Changing a nanobody's interface with a DUF2087 domain

The starting design was a 116-residue nanobody, modelled against a largely loop-built surface of a DUF2087 domain-containing protein from a Bacillota bacterium. The structures and every effect on binding described here came from computation, not experiment.

Target sequence: MMDLLRQELKDYMDSEDRLLVWPCGRRYRDLALEYIASKFETGRSYTLQEVNAIINRFHSFDQAAMLRSELFENGLLDCTSDGSEYWKVGP

Starting nanobody: QVQLQESGGGLVQAGGSLRLSCVASGRTSGDYQDVWFRQAPGKERKFVAAIHDGKTNYAESVKGRFTISRDNAKNTVHLQMNSLKPEDTAVYYCHSQLFNSSDDYWGKGTQVTVSS

Predicted complex (target, then binder):
């Protein structure tokens, strides 16, 4: 899974595993979101700041808030109603 | 409605420079990500450089040699290409997207050929 995601996204990434651009088109955006979601551990709780820190480690176009919203809207992360706690959505 | 037109391509010797331009017409104001891609014959289109909100990113193969910039007053994005190599030979495409939107636009491309 991880190697396939990285291979599909290779032309959008640097040598430090960071996405360089928000990809064009739904397919590559979905792959980019799956890639970022893969960096979260199932069964762990994260603060907003911890979520942003993980997202910022794996992209370089300064859009952690947008990416976090996309992860939530695509069902890859979930959160409490007040946004104080996030977790990875399991299978 | 939105149209992107590239210019500035051509034939150049290795080690030379070219400056590409991409002029957008019919584009509403907004928060745009502008990107240069290139496509060599028989290969997939590959990312070269991007600019959004003043921040730039480059493919590793061009970092330090190419510079992307944007002139908002002229609705134009530039790619300054220095120290050109035969491997840089490709059709260069500009791409513009209203950030975090499904609306995107492509230019028709401009040929860059670098001879050894």
């Amino acid at each position: 899974m991880m190697d396939l995601l990285r291979q599909e996204l290779k032309d959008y990434m640097d040598s430090e595993d960071r996405l360089l651009v928000w990809p064009c088109g739904r397919r590559y955006r979905d792959l980019a979101l799956e890639y970022i979601a893969s960096k979260f551990e199932t069964g762990r709780s994260y603060t907003l700041q911890e979520v942003n820190a993980i997202i910022n480690r794996f992209h370089s176009f300064d859009q952690a808030a947008m990416l976090r919203s996309e992860l939530f809207e695509n069902g890859l992360l979930d959160c409490t109603s007040d946004g104080s706690e996030y977790w990875k959505v399991g299978p | 409605q939105v149209q992107l037109q590239e210019s500035g391509g051509g034939l150049v010797q290795a080690g030379g420079s070219l400056r590409l331009s991409c002029v957008a017409s019919g584009r509403t104001s907004g928060d745009y990500q502008d990107v240069w891609f290139r496509q060599a014959p028989g290969k997939e289109r590959k990312f070269v450089a991007a600019i959004h909100d003043g921040k730039t990113n480059y493919a590793e193969s061009v970092k330090g040699r190419f510079t992307i910039s944007r002139d908002n007053a002229k609705n134009t994005v530039h790619l300054q290409m220095n120290s050109l190599k035969p491997e840089d030979t490709a059709v260069y495409y500009c791409h513009s997207q209203l950030f975090n939107s499904s609306d995107d636009y492509w230019g028709k491309g401009t040929q860059v050929t670098v001879s050894s």

Numbering runs sequentially along each chain, without an antibody scheme. The nanobody's Gln33, in CDR1, lay against target Val21 and hydrogen-bonded to the backbone of Trp22. In CDR2, Asn57 hydrogen-bonded to target Leu20 and Ser60. In CDR3, Phe99 rested on target Trp22, Phe61, Gln63 and Met66, while Gln97 and Ser101 reached Arg29. From the framework, Phe47 covered target Leu20 and Val21, and Lys46 formed a salt bridge with Asp11. Each variant was compared with the parent, meaning the best design up to that point.

The first variant combined F99Y and S102T in CDR3, and it came out level in the prediction. Tyrosine keeps the aromatic ring of Phe99, and Ser102 had only grazed target Arg29, so both changes were chemically modest. The variant could not be placed reliably, however, leaving its contacts uncertain. The starting design remained the parent.

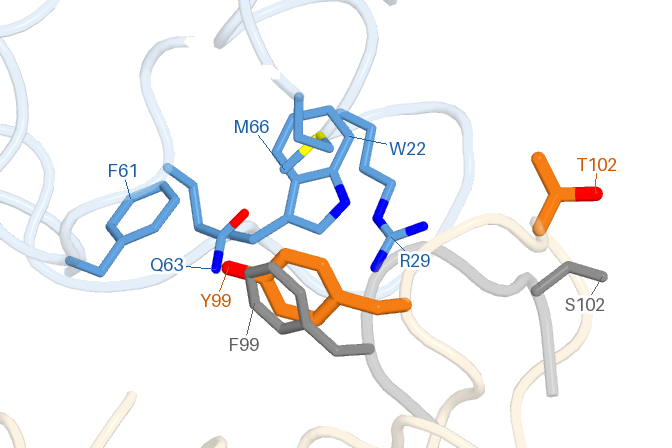
F99Y and S102T near target Trp22, Arg29, Phe61 and Met66, with old side chains gray, new ones orange and target residues blue. Here and below, any dashes link polar atoms that lie close in one sampled model; a bond that most other predictions lack is treated as absent in the text.

With A50F in CDR2 and H95S in CDR3, the modelled interface deteriorated. Ala50 had sat against target Val21, and His95 against Cys24. A large ring might crowd the first site and a serine might underfill the second, but no dependable pose emerged to support either idea. Both changes were dropped.

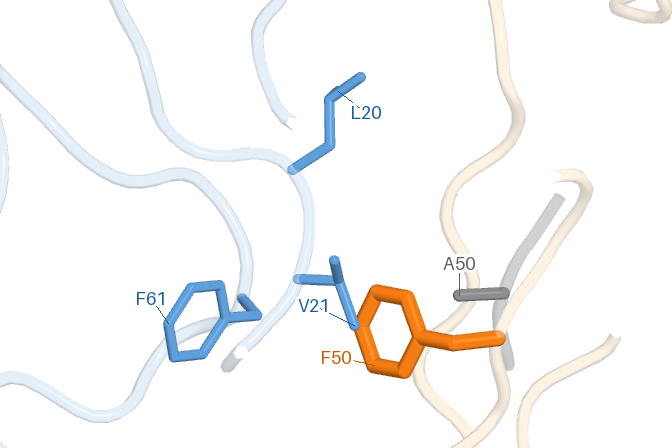
A50F beside target Leu20, Val21 and Phe61.

Q97N and S101T, both in CDR3, made the modelled interaction stronger. The shorter Asn97 kept the hydrogen bond to target Arg29 and also settled against Cys24, while Thr101 preserved the backbone bond to Arg29. Nearby, the binder's Asn100 gained hydrogen bonds to target Trp22 and Glu70, although Phe99 lost touch with Phe61. The loop may have seated better, but neither change could be credited alone. This variant became the parent.

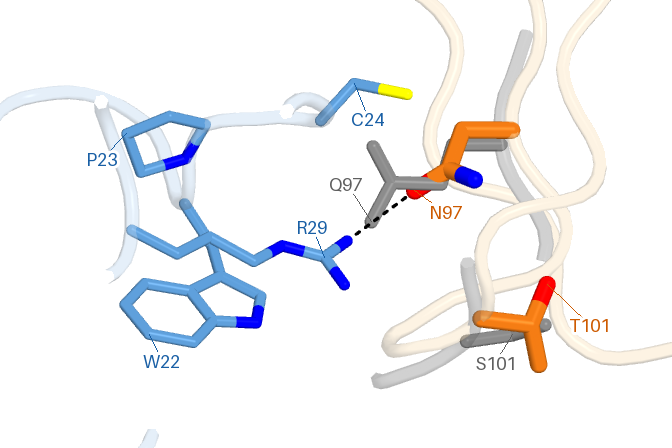
Q97N and S101T with target Trp22, Pro23, Cys24 and Arg29.

The variant carrying H52L in CDR2 and D104E in CDR3 came out ahead in the prediction. His52 had hardly reached target Gln63, whereas leucine packed against it. Glu104 lay against target Cys24 as aspartate had, offering the same charge on a longer arm. The contacts did not establish which change mattered, and both were carried forward.

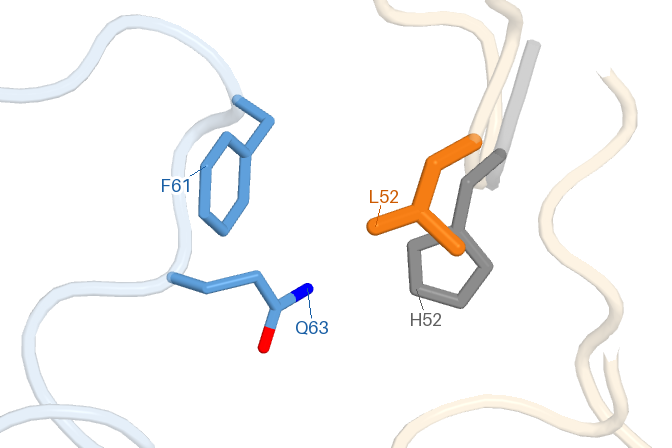
H52L near target Phe61 and Gln63.

F99S with N100D made the modelled interaction much weaker. In the parent, Phe99 covered target Trp22, Gln63 and Met66, and Asn100 bonded to Trp22 and Glu70. The variant had no trustworthy pose. Losing the ring and putting a negative charge near target Glu70 were both plausible costs, and the pair was discarded.

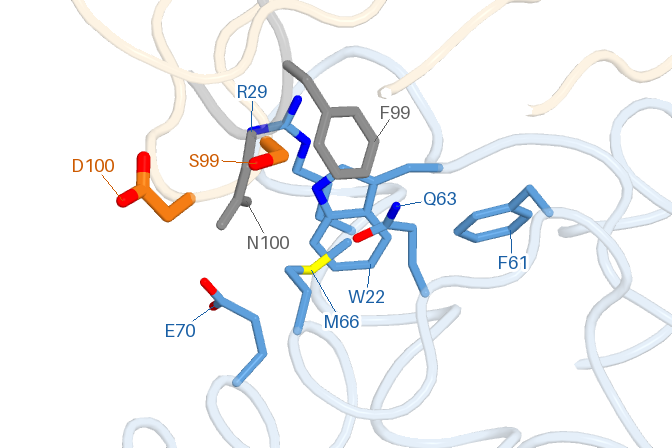
F99S and N100D among target Trp22, Gln63, Met66 and Glu70.

After N57V in CDR2 and S102F in CDR3, the design fell behind in the prediction. Val57 still touched target Leu20 and Ser60, but its hydrocarbon side chain could not reproduce asparagine's hydrogen bonds. Phe102 added packing against target Cys24, Arg26 and Arg29, while Ala50 lost Val21. The added surface apparently did not make up for the losses, and the parent was retained.

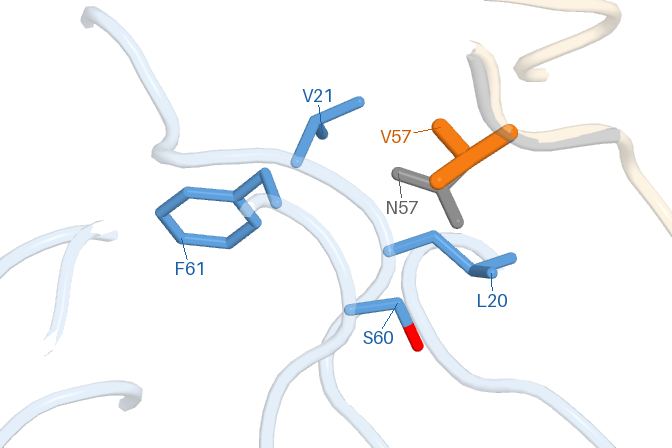
N57V next to target Leu20, Val21, Ser60 and Phe61.

N100G alone left the modelled interface about as good as before. Glycine gave up the hydrogen bonds to target Trp22 and Glu70 and made no lasting contact. Elsewhere, the binder's Phe37 picked up target Tyr12 and Cys24, and His95 replaced Asn97 against Cys24. The bonds from Asn100 therefore seemed dispensable, or were offset by this repacking. The change was not adopted.

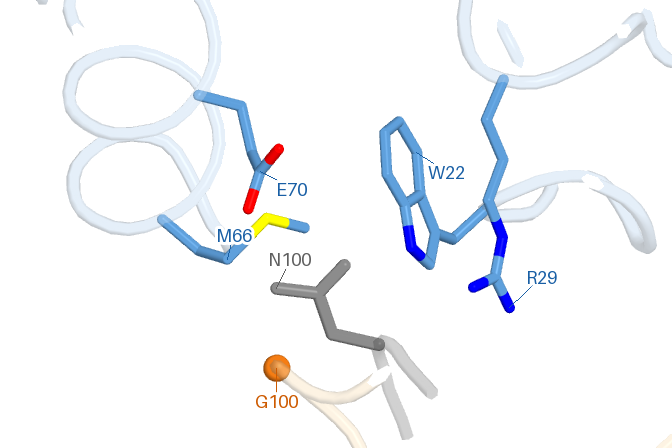
N100G with target Trp22, Arg29, Met66 and Glu70.

When T101Y was introduced, the modelled interaction became weaker. Thr101 only skirted target Cys24 and Arg29 in this parent. Tyr101 bonded to Arg29 through its backbone, which needs no ring, while the neighbouring Asn100 lost its packing on target Trp22. The extra bulk may have disturbed the loop, so threonine stayed.

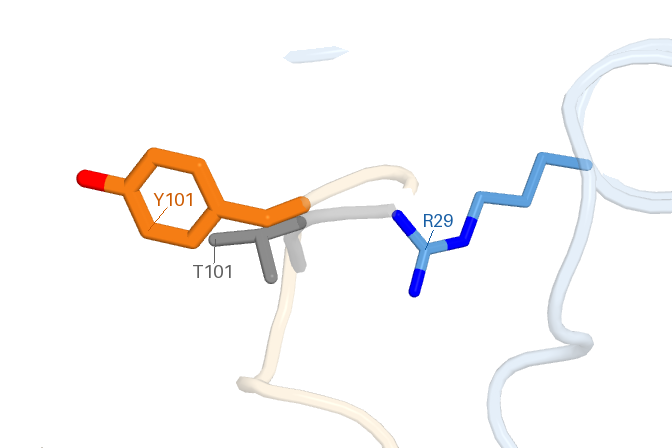
T101Y beside target Arg29.

H95W put the design behind in the prediction. Tryptophan pressed against target Cys24, which histidine had merely brushed, and CDR2 gained contacts with target Phe61 and Asp62. However, Ala50 came away from target Val21. The larger ring may have shifted the binder's seating, and it was not kept.

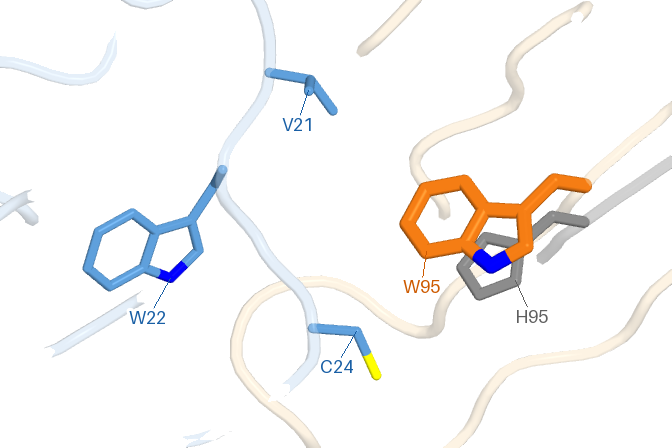
H95W near target Val21, Trp22 and Cys24.

Pairing N57S with S102D caused the modelled interface to deteriorate. Ser57 held on to target Leu20, including the backbone hydrogen bond, but lost Ser60. Asp102 formed a salt bridge with target Arg29, a sensible charge match that did not rescue the pair. Serine was probably too short to span both target loops as asparagine had. The parent was unchanged.

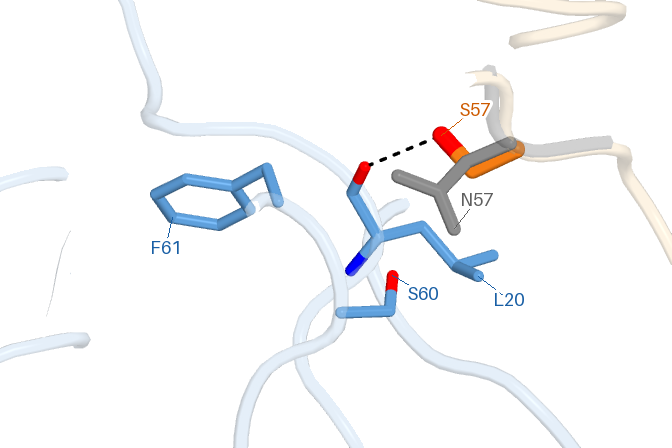
N57S with target Leu20, Ser60 and Phe61.

N57S together with N100D came out far behind in the prediction. Ser57 retained only its bond to the backbone of target Leu20, Asp100 found no stable partner, and the binder's Gln33 slipped off target Val21. Since glycine had been tolerated at position 100, aspartate may have added a penalty of its own, perhaps repulsion from target Glu70. Neither change was kept.

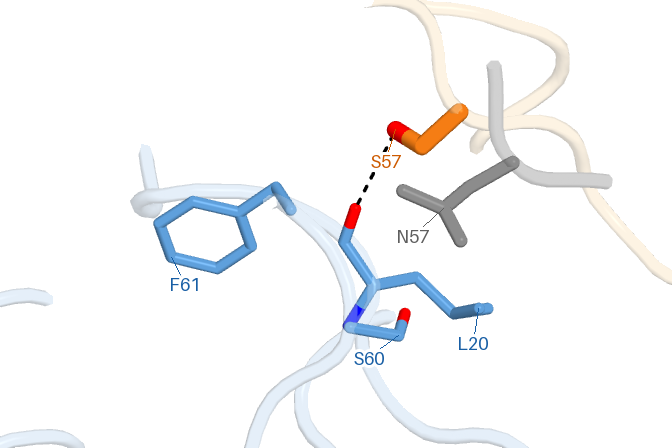
N57S facing target Leu20, Ser60 and Phe61.

With F99A alone, the modelled interface deteriorated sharply. Where the ring had covered target Trp22, Gln63 and Met66, alanine scarcely reached Met66. Other binder contacts went too, including the bond from Asn100 to target Trp22, despite new packing around Cys24. This suggested that the ring both filled the patch and steadied its neighbours. Phenylalanine was retained.

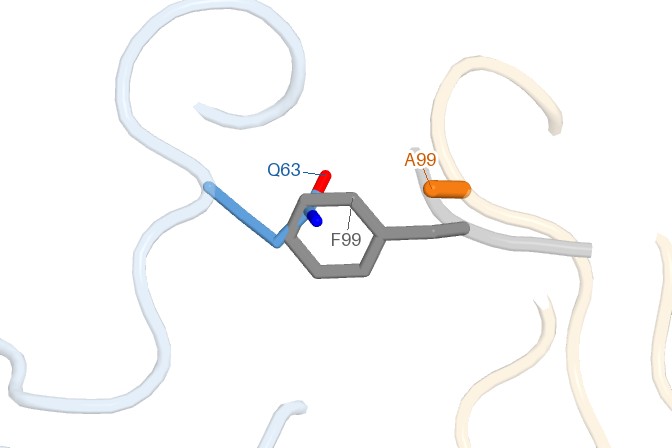
F99A near target Gln63, with the old binder laid onto the new pose.

The CDR2 change L52T improved the modelled interface. Threonine gave up leucine's packing on target Gln63 and only just touched Phe61. The gains lay in CDR1, where Asp31 hydrogen-bonded to target Gln63, Gln33 packed against Trp22 and Val35 met Val21. Some contacts from Lys55, Asn57 and Asn97 of the binder were lost. A smaller residue may have let CDR1 approach more closely, and this variant became the parent.

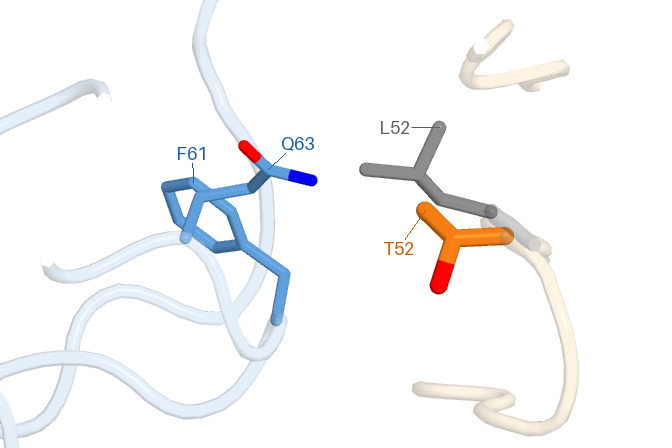
L52T beside target Phe61 and Gln63.

F99A, now on the Thr52 parent, made the modelled interaction far weaker. The ring had been lying against target Trp22, Phe61, Gln63 and Met66, and alanine left only a faint touch on Gln63. The binder's Asp31 also lost its bond to Gln63, and Glu104 its packing on target Cys24 and Arg29. The need for the ring evidently persisted, and the change was rejected.

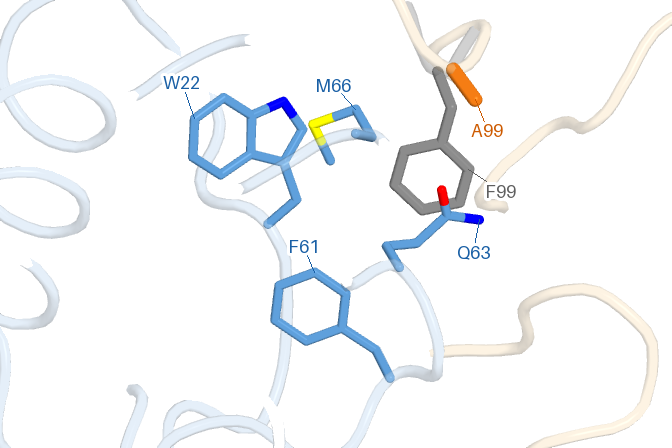
F99A among target Trp22, Phe61, Gln63 and Met66.

Y58L in CDR2 made no appreciable difference to the prediction. Tyrosine and leucine alike lay at the fringe of target Leu20, so there was probably little to gain or lose. The parent kept its tyrosine.

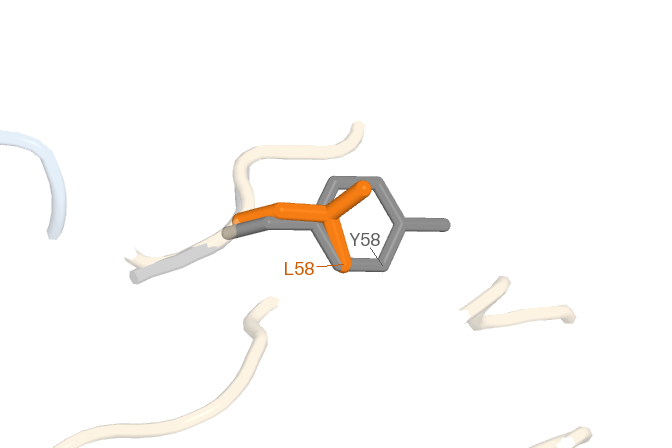
Y58L, with no target residue close enough to be drawn.

Q33V in CDR1 left the design far behind in the prediction. Gln33 had packed against target Val21 and Trp22 while hydrogen-bonding to the Trp22 backbone. Valine is shorter and its side chain cannot make that bond, a likely explanation, though the variant yielded no reliable pose to confirm it. Glutamine stayed.

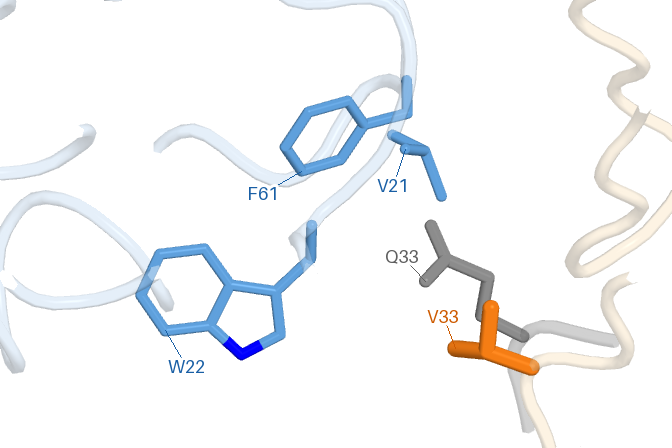
Q33V near target Val21, Trp22 and Phe61.

When Q33V was combined with H95M, the modelled interface deteriorated severely. His95 had rested on target Cys24, and the new binder could not be positioned with confidence. Because Q33V alone had caused a large predicted loss, little could be learned about methionine except that it offered no rescue. Both changes were dropped.

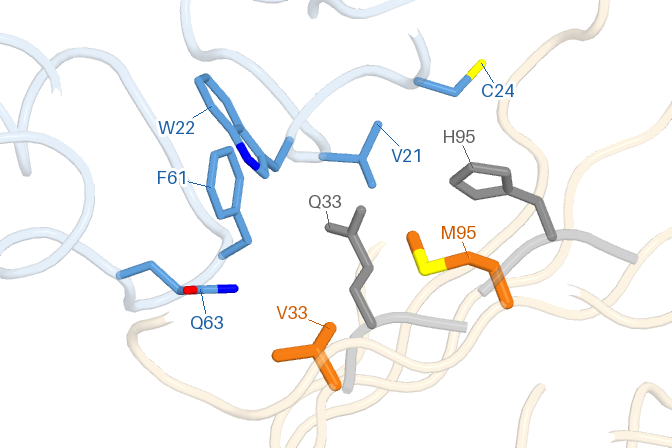
Q33V and H95M with target Val21, Trp22, Cys24 and Phe61.

N57S with F99W made the modelled interaction much weaker. Trp99 touched the same target residues as phenylalanine, but Ser57 lost its hydrogen bonds to target Ser60, and Asp31 lost its bond to Gln63. The missing bonds, a poorer fit of the larger ring, or both could have been responsible. The parent stood.

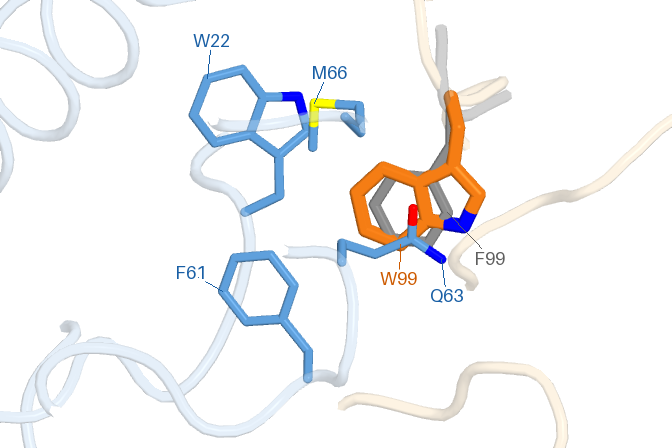
F99W against target Trp22, Phe61, Gln63 and Met66.

The best design overall was the Thr52 parent, which differed from the start by H52T, Q97N, S101T and D104E. It came out far ahead of the starting nanobody in the prediction, with a confidently modelled interface.

Final nanobody: QVQLQESGGGLVQAGGSLRLSCVASGRTSGDYQDVWFRQAPGKERKFVAAITDGKTNYAESVKGRFTISRDNAKNTVHLQMNSLKPEDTAVYYCHSNLFNTSDEYWGKGTQVTVSS

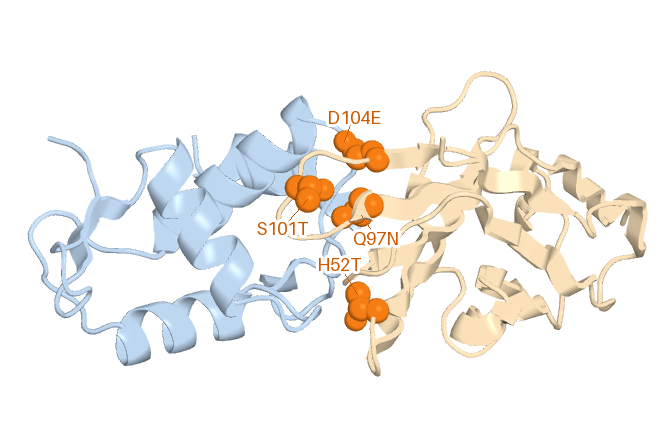
The final complex, with the target pale blue, the binder pale orange and side chains that differ from the start as orange spheres.

For this target, the predictions most clearly favored two binder residues: Phe99, whose ring covered target Trp22, Phe61, Gln63 and Met66, and Gln33, whose long polar side chain reached the Trp22 backbone. Shrinking either was very costly. They also favored Asn57, bridging target Leu20 and Ser60, although it was only ever replaced alongside another change. At position 52, the small threonine was preferred to leucine and accompanied closer CDR1 contacts.

Around this core, the final model placed the binder's Phe37 and Phe47 on target Tyr12, and His95 and Trp106 on Cys24. Opposite charges were paired, binder Lys46 with target Asp11 and binder Glu104 with target Arg29, though neither pairing was tested alone. Binder position 58 tolerated leucine and position 100 glycine. The predictions argued against bulky rings at 95 and 101 and, less certainly, against a ring at 50 or aspartate at 100. They favored preserving the aromatic packing and the hydrogen bonds to the target's loop backbones over adding contacts at the edge.